# Editing a minibinder against a bacterial DUF427 protein

The binder covers an exposed strand edge of a bacterial DUF427 domain-containing protein, along with neighbouring loops that carry aromatic and charged side chains. All structures and binding effects described here are computed, and none is measured.

Target sequence: MWKYTGRERPSFAEEPGPGQESVWDYPRPPEVVACDSLVEVQLGAAMLVSTRQSQRVLETASPPTYYLPPDAVDWSLLVKTADRSFCEWKGAATYWALAYDSKKVPVAWSYEGPSERFASIDGFLSCYPGRIACFVDGERVQPQPGEFYGGWVTSTIAGPVKGGPGTGHW

Starting binder, 70 residues: MDEIDKEVFKLAKELSKYLKKGYITKEDAKKFIEELLENYKNYKAGKIEIVIVPNSDGGIHIFFFRKEKQ

The predicted pose of the binder on its target:
């Protein structure tokens, strides 16, 4: 089924330092884990989201994605786009752009009515850290490699992370 | 069969496998298949473009774009 499942780190996995977690220890099938870190998503001086009640989706080889409760989101700053995607685990995603962006470039996504395994993120928003400024406990989040991946890379994780050339099979 | 056709069938096959393993419910699988078929129909009609994003061995994310009026 899968080559990598989080049961054993591959030889090329980086050793996690103190306070780090290895993305190669994350499970397959993916798991959703509550997180009480301060998560902030900023738009210049405006705050799109500020919460300590996020959910992290953890999957082998990928940095976590942070899903943010809809009641913490300033939805007046967002509009739906025509984009859709399908994830074999979570289902169909809705995409969101900044309301005043004339090009309507997606900066975030959400799953409405996700599969039962992911019911705890129903309607939660996740953002592309390369397209909008995301922070975890004050640390600016770096984007996962690859245009379409939305994983949140912070100093607290050890890679290598999926998304670069030659990593599609991870 | 073109590359998009192959990937749509592959995704449908993966959903069936997940249903058999108990990773998704019957209700989830039905919903996902209906969504997939609708998007595939729109792709064949030229209404949307499809971008395929690999997830893992045997897994796929499919990224759908709608054609917008110029």
């Amino acid at each position: 089924m899968w080559k990598y499942t989080g049961r054993e780190r591959p030889s090329f996995a980086e050793e996690p330092g103190p306070g780090q977690e290895s993305v190669w220890d994350y499970p397959r099938p993916p798991e959703v884990v509550a997180c009480d870190s301060l998560v902030e998503v900023q738009l210049g001086a405006a705050m799109l989201v500020s919460t300590r009640q996020s959910q992290r989706v953890l999957e082998t080889a990928s940095p976590p994605t942070y899903y943010l409760p809809p009641d913490a989101v300033d939805w007046s700053l967002l509009v739906k786009t025509a984009d859709r995607s399908f994830c074999e685990w979570k289902g169909a995603a809705t995409y969101w752009a900044l309301a005043y962006d004339s090009k309507k470039v997606p900066v975030a996504w959400s799953y409405e009515g996700p599969s039962e395994r992911f019911a705890s993120i129903d309607g939660f928003l996740s953002c592309y850290p390369g397209r909008i400024a995301c922070f975890v406990d004050g640390e600016r989040v770096q984007p996962q490699p690859g245009e379409f991946y939305g994983g949140w890379v912070t100093s607290t994780i050890a890679g290598p992370v999926k998304g670069g050339p030659g990593t599609g099979h991870w | 069969m073109d590359e998009i056709d192959k990937e749509v069938f592959k995704l449908a096959k993966e959903l069936s496998k997940y249903l058999k393993k108990g990773y998704i419910t019957k209700e989830d699988a039905k919903k996902f298949i209906e969504e997939l078929l609708e998007n595939y129909k729109n792709y064949k009609a030229g209404k949307i473009e499809i971008v395929i994003v690999p997830n893992s061995d045997g897994g796929i994310h499919i990224f759908f774009f709608r054609k917008e009026k110029q």

The binder's second strand pairs with the backbone of target R84 and F86, and its first strand lies against target F148 and Y149. Its helices cover target F86, W89 and the loop around S115. Each trial modifies the working design, the best so far, and edits are carried forward only where stated.

## Trial 1: L11Y+N55D

Binder L11, in the first helix, rests on target F86, and N55, in the first strand, hydrogen-bonds to target E88. The model predicts impaired binding for this pair. The variant cannot be placed reliably on the target, so contacts do not reveal the cause.

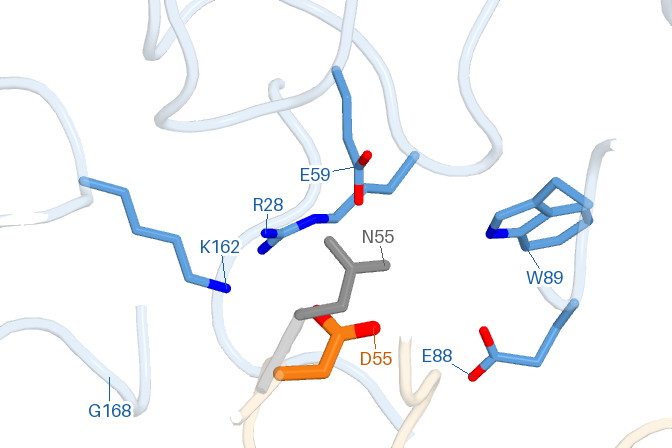
N55D near target E59, E88 and K162, with the old side chain gray, the new one orange and target residues blue. Throughout, dashed lines are the polar contacts of just the one model drawn; the text counts only contacts that most of the models share.

## Trial 2: K21Y+H61D

Binder K21, in the first helix, touches target M1, while second-strand H61 meets target C87 and hydrogen-bonds to E88. Against the working design, the computed outcome is strongly negative. No dependable complex emerges to show which edit is responsible.

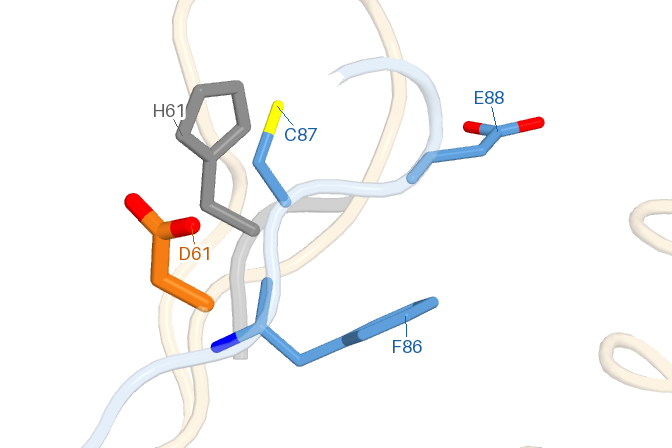
H61D beside target F86, C87 and E88.

## Trial 3: K17R+T25V+P54R+F63Y

Binder K17 grazes target M1, loop residue T25 touches target E116, and the P54 backbone hydrogen-bonds to target Y149. Second-strand F63 lies against target S85, Y95 and F148. The variant's predicted engagement fades. Its position is uncertain, leaving the loss unexplained.

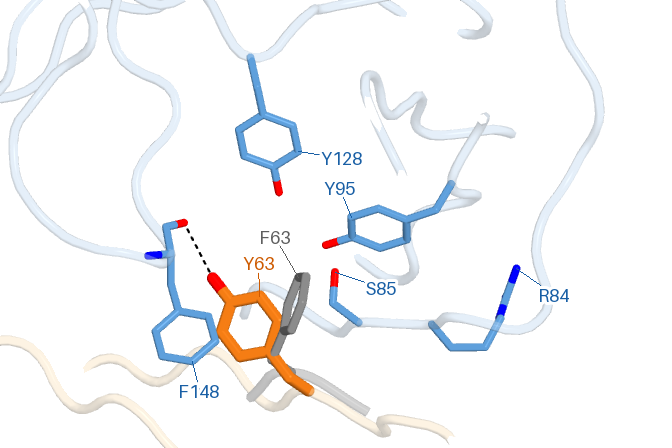
F63Y among target S85, Y95 and F148.

## Trial 4: L15M+P54M+N55T+R66E

Binder L15, in the first helix, contacts target F86, and loop residue R66 contacts target A82. Binder P54 and N55 hydrogen-bond to target Y149 and E88, respectively. Introducing these edits sharply decreases predicted affinity. No trustworthy pose results, although disturbing adjacent first-strand contacts may contribute.

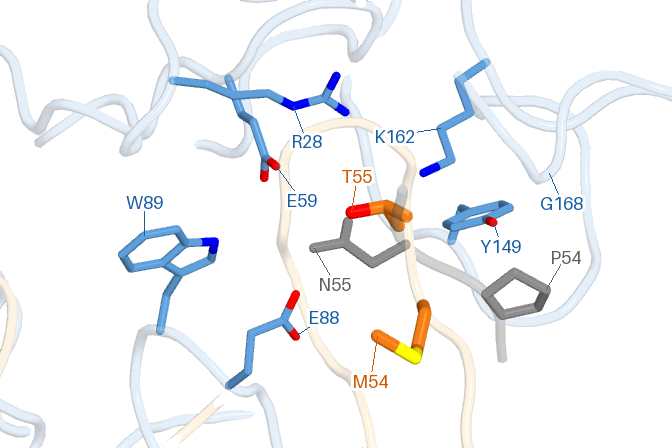
N55T and P54M, overlaid on the earlier design's pose, near target E88 and Y149.

## Trial 5: K17E+K31I+N55H+I60F

Binder K17 brushes target M1, and second-helix K31 hydrogen-bonds to the target G113 backbone. Binder N55 and the I60 backbone both hydrogen-bond to target E88. The model predicts severely impaired binding. It gives no reliable arrangement from which to separate the edits' effects.

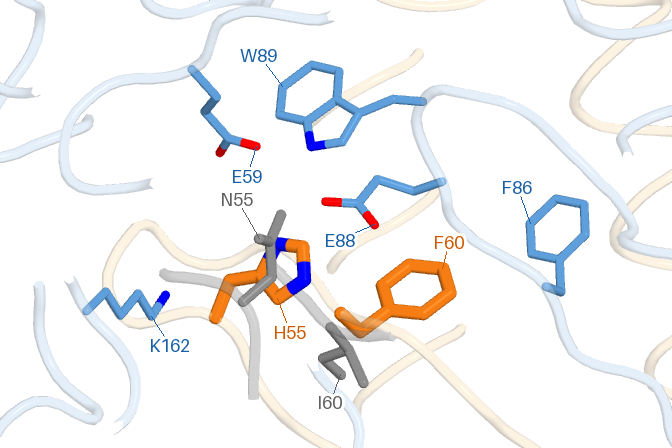
N55H and I60F near target F86, E88 and W89.

## Trial 6: L11K+Y23M+D28M+G59K

Binder L11 touches target F86, and loop residue Y23 nestles against target W2, P29 and W89. Binder D28 meets target S115 and hydrogen-bonds to the E116 backbone, while binder G59 skims target E88. The computed outcome is far below the working design. The pose is unresolved, but losing aromatic packing and a hydrogen bond together is a plausible cause.

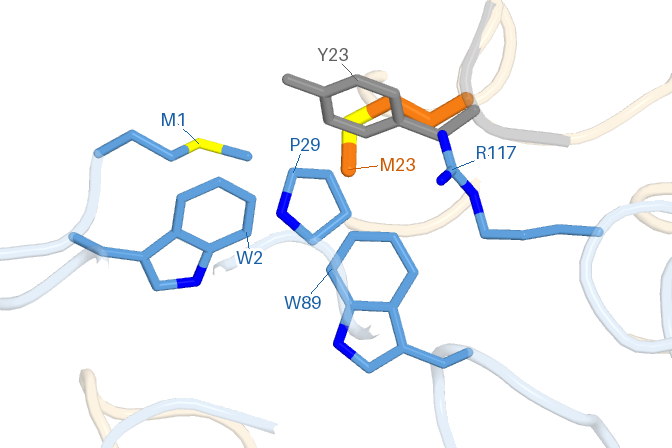
Y23M, overlaid on the earlier design's pose, near target W2, P29 and W89.

## Trial 7: L11A

This edit shortens the binder leucine lying on target F86. Predicted engagement remains about steady, and the working design keeps L11. A11 makes no lasting target contact, suggesting that the leucine's packing contributes little.

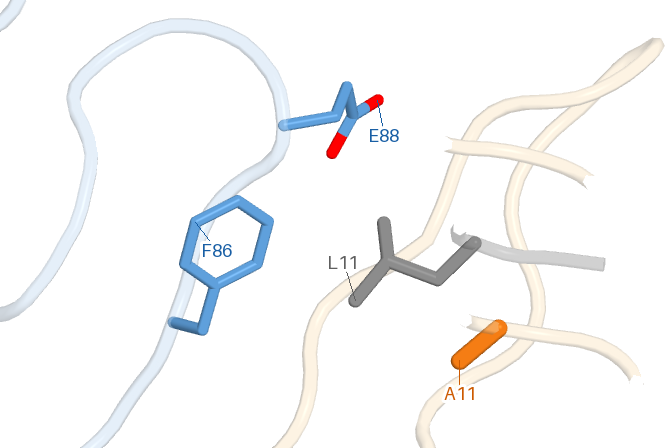
L11A beside target F86 and E88.

## Trial 8: E14D+Y18W+I24V+N55D

Binder E14 and I24 have no stable target contact. First-helix Y18 lies on target E88 and W89, and binder N55 hydrogen-bonds to that same glutamate. Introducing the set decreases predicted affinity. Without a credible pose, the cause stays open.

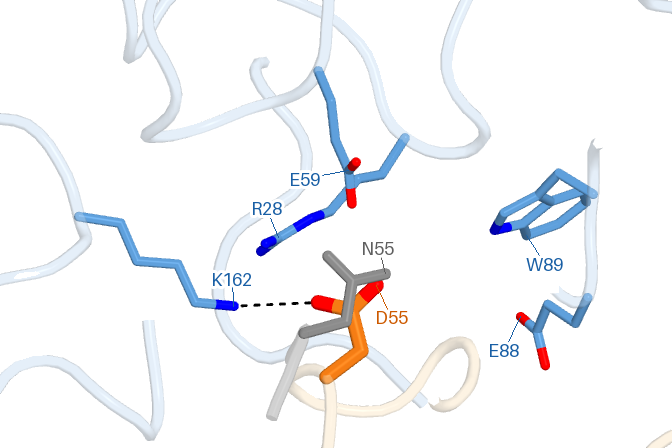
N55D near target E59, E88 and K162.

## Trial 9: E14I

Binder E14 sits in the first helix without a consistent target partner. The model predicts improved binding, and E14I enters the working design. I14 packs against target E88. Elsewhere, binder Y18 reaches target W2, and binder S56 gains hydrogen bonds to target E59 and W89. Replacing an acid near E88 with a nonpolar side chain probably eases repulsion and helps the surrounding interface settle.

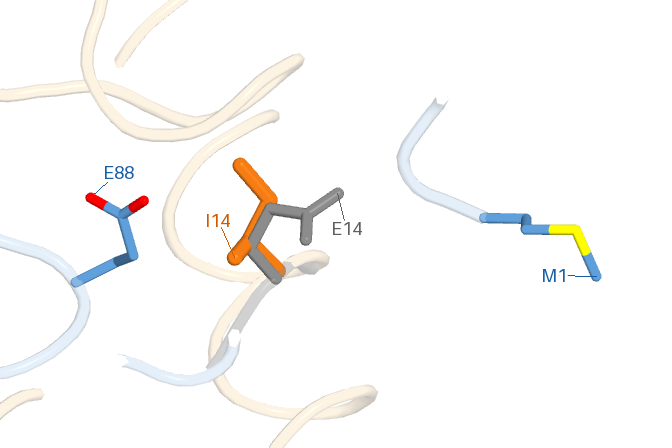
E14I with target M1 and E88.

## Trial 10: L11Y+H61E

Binder L11 now touches target F86 and E88, while binder H61 hydrogen-bonds to target S85 and contacts F86 and C87. Against the working design, the computed outcome is positive, and both edits are kept.

Y11 adds packing on target C87 and a hydrogen bond to its backbone, while E61 rests on C87. Target F86 trades binder L15 and F32 for E35 and L36. Tyrosine's reach and hydroxyl may explain the gain, though neither edit is isolated. L11Y also belongs to the unfavorable pair in trial 1, so context appears to matter.

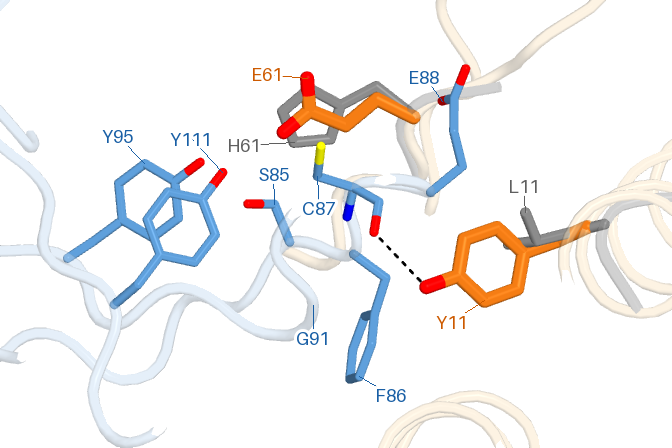
H61E and L11Y around target S85, F86, C87 and E88.

## Trial 11: S56G

Binder S56, in the first strand, hydrogen-bonds to target E59 and W89 and, through its backbone, to E88. The variant's modelled engagement weakens. G56 makes only glancing contacts, and binder D57 loses its backbone bond to target W2. The missing hydroxyl and glycine's flexibility are likely causes.

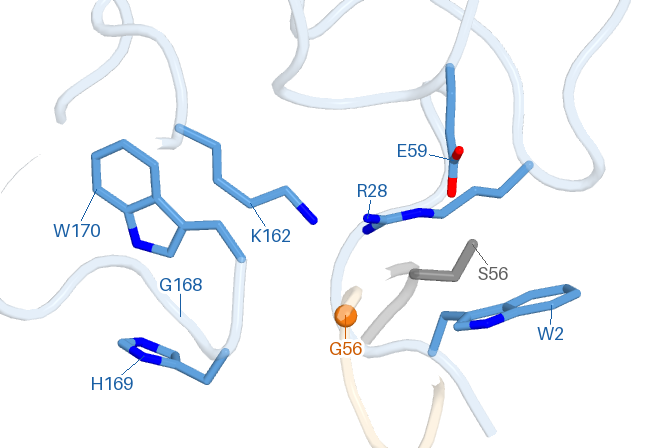
S56G near target R28, E59, K162 and W170.

## Trial 12: Y23F+L36M+N39Y+F63Y

Binder Y23 contacts target W2, P29 and W89. In the second helix, L36 touches target F86, and N39 touches target R84 and F86. Binder F63 lies against target S85, Y95 and F148. Introducing these edits increases predicted affinity, and all join the working design.

Each new residue keeps those partners, and Y63 adds packing and a hydrogen bond to target D83. Binder K17 and K21 also settle against target M1. The added hydroxyl may help, but credit belongs to the set, particularly as F63Y also appears in trial 3's decline.

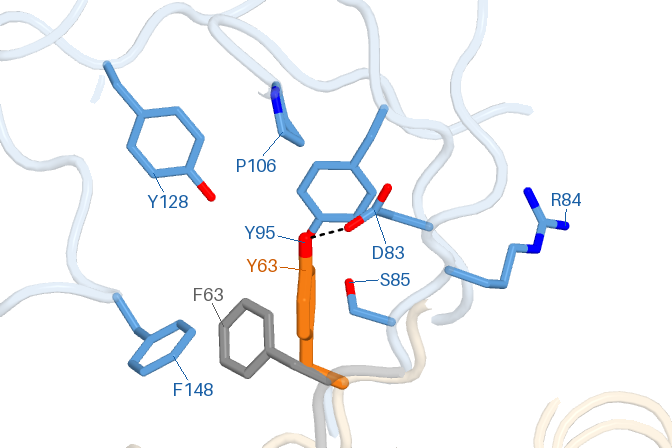
F63Y among target D83, S85, Y95 and F148.

## Trial 13: Y18Q+S56G

Binder Y18 spans target M1, W2, E88 and W89, and binder S56 hydrogen-bonds to target E59 and W89. The model predicts impaired binding. Q18 retains only W89, and G56 loses the serine's bonds. Because S56G is unfavorable alone, any separate cost of removing the ring is unclear.

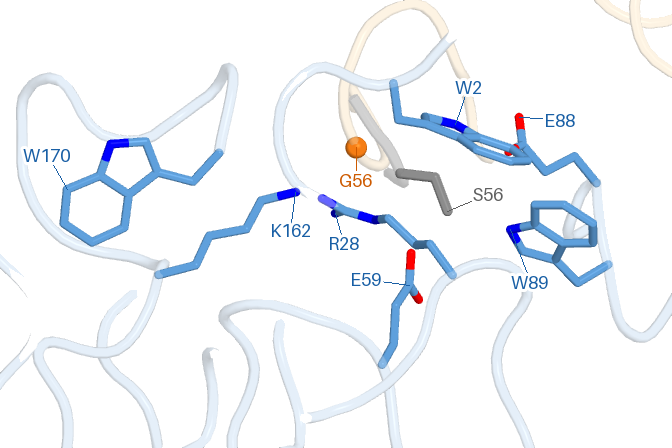
S56G near target E59, E88 and W89.

## Trial 14: F23Y+K47L

Binder F23 sits against target W2, P29 and W89, while loop residue K47 has no persistent target contact. The computed outcome is essentially flat, so the working design stands. Y23 keeps the same partners and L47 gains none, suggesting that the ring at position 23 matters more than its hydroxyl.

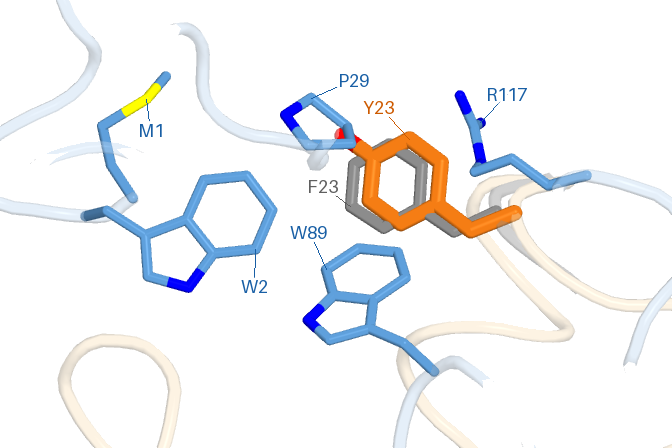
F23Y against target W2, P29 and W89.

## Trial 15: F32Y+I60N+E61Q+F64M

Second-helix F32 contacts target K90, G91 and S115. On the binder's second strand, I60 grazes target F86 and E88, E61 hydrogen-bonds to target S85, and F64 pairs with the target R84 backbone while touching F86. Predicted engagement falls steeply.

Y32 gains a hydrogen bond to the target S115 backbone, but Q61 loses the S85 bond and M64 the backbone pairing. Binder D28 also loses its bond to target E116. A loosened strand pairing may underlie the drop, though no single edit can be blamed.

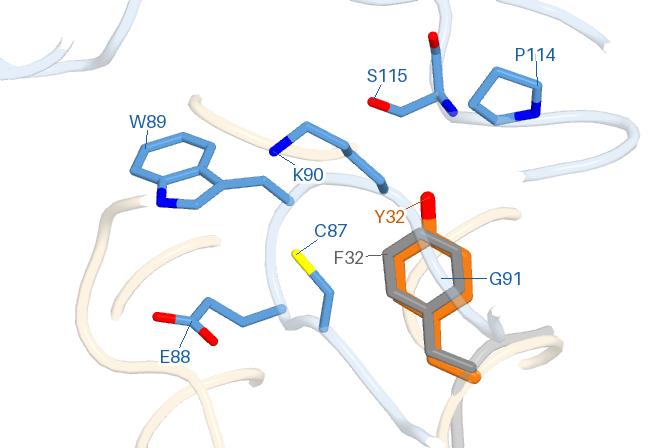
F32Y beside target K90, G91 and S115.

## Trial 16: N55D+R66S

Binder N55 hydrogen-bonds to target E88 and, through its backbone, to K162. Binder R66 only brushes target A82. Introducing the pair leaves predicted affinity about unchanged, and neither edit is kept. D55 retains the K162 bond but loses the E88 bond and sits near the like charges of target E59 and E88. The contacts do not explain why this is tolerated.

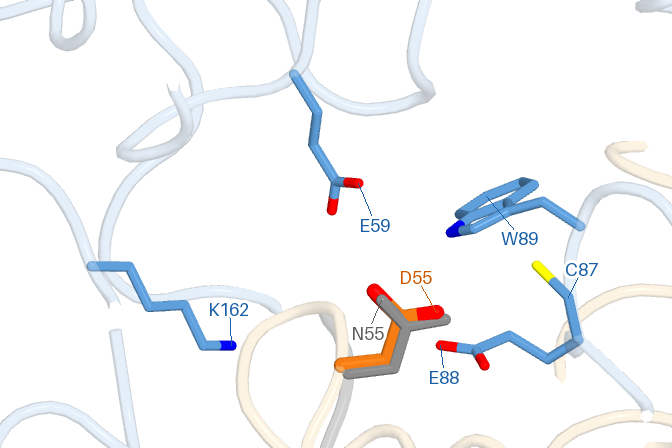
N55D among target E59, E88 and K162.

## The resulting design

The best design comes from trial 12 and carries L11Y+E14I+Y23F+L36M+N39Y+H61E+F63Y. Its predicted binding is far better than the starting binder's, and its interface is modelled with confidence.

Final sequence: MDEIDKEVFKYAKILSKYLKKGFITKEDAKKFIEEMLEYYKNYKAGKIEIVIVPNSDGGIEIYFFRKEKQ

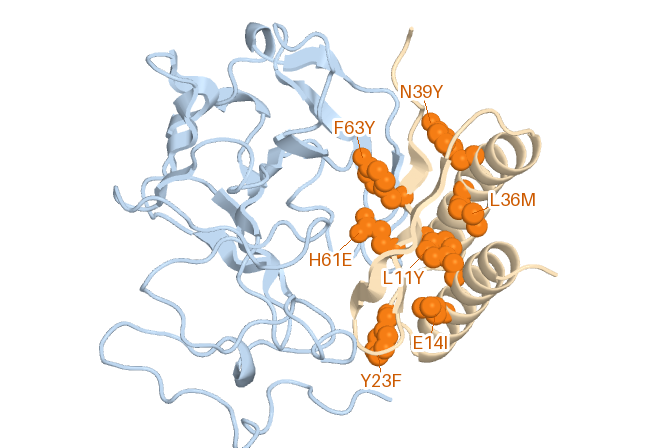
The final complex, with the target pale blue, the binder pale orange and side chains that differ from the start as orange spheres.

## What the target wants from a binder

The predictions favor a strand that pairs with target F86 and R84 through binder positions 62 and 64. Alongside it, binder E61 and Y63 hydrogen-bond to target S85 and D83, and bulky Y11, M36 and Y39 cover target F86. Support for these side chains comes from combined edits.

Single edits give the clearest preferences: nonpolar isoleucine at binder position 14, beside target E88, and serine at 56, bonding to target E59 and W89. Aromatic rings at binder positions 18 and 23 cover target W2 and W89, with either phenylalanine or tyrosine serving at 23.

The predictions disfavor glutamate at binder position 14, glycine at 56, and combinations that strip away aromatic packing or loosen the paired strand.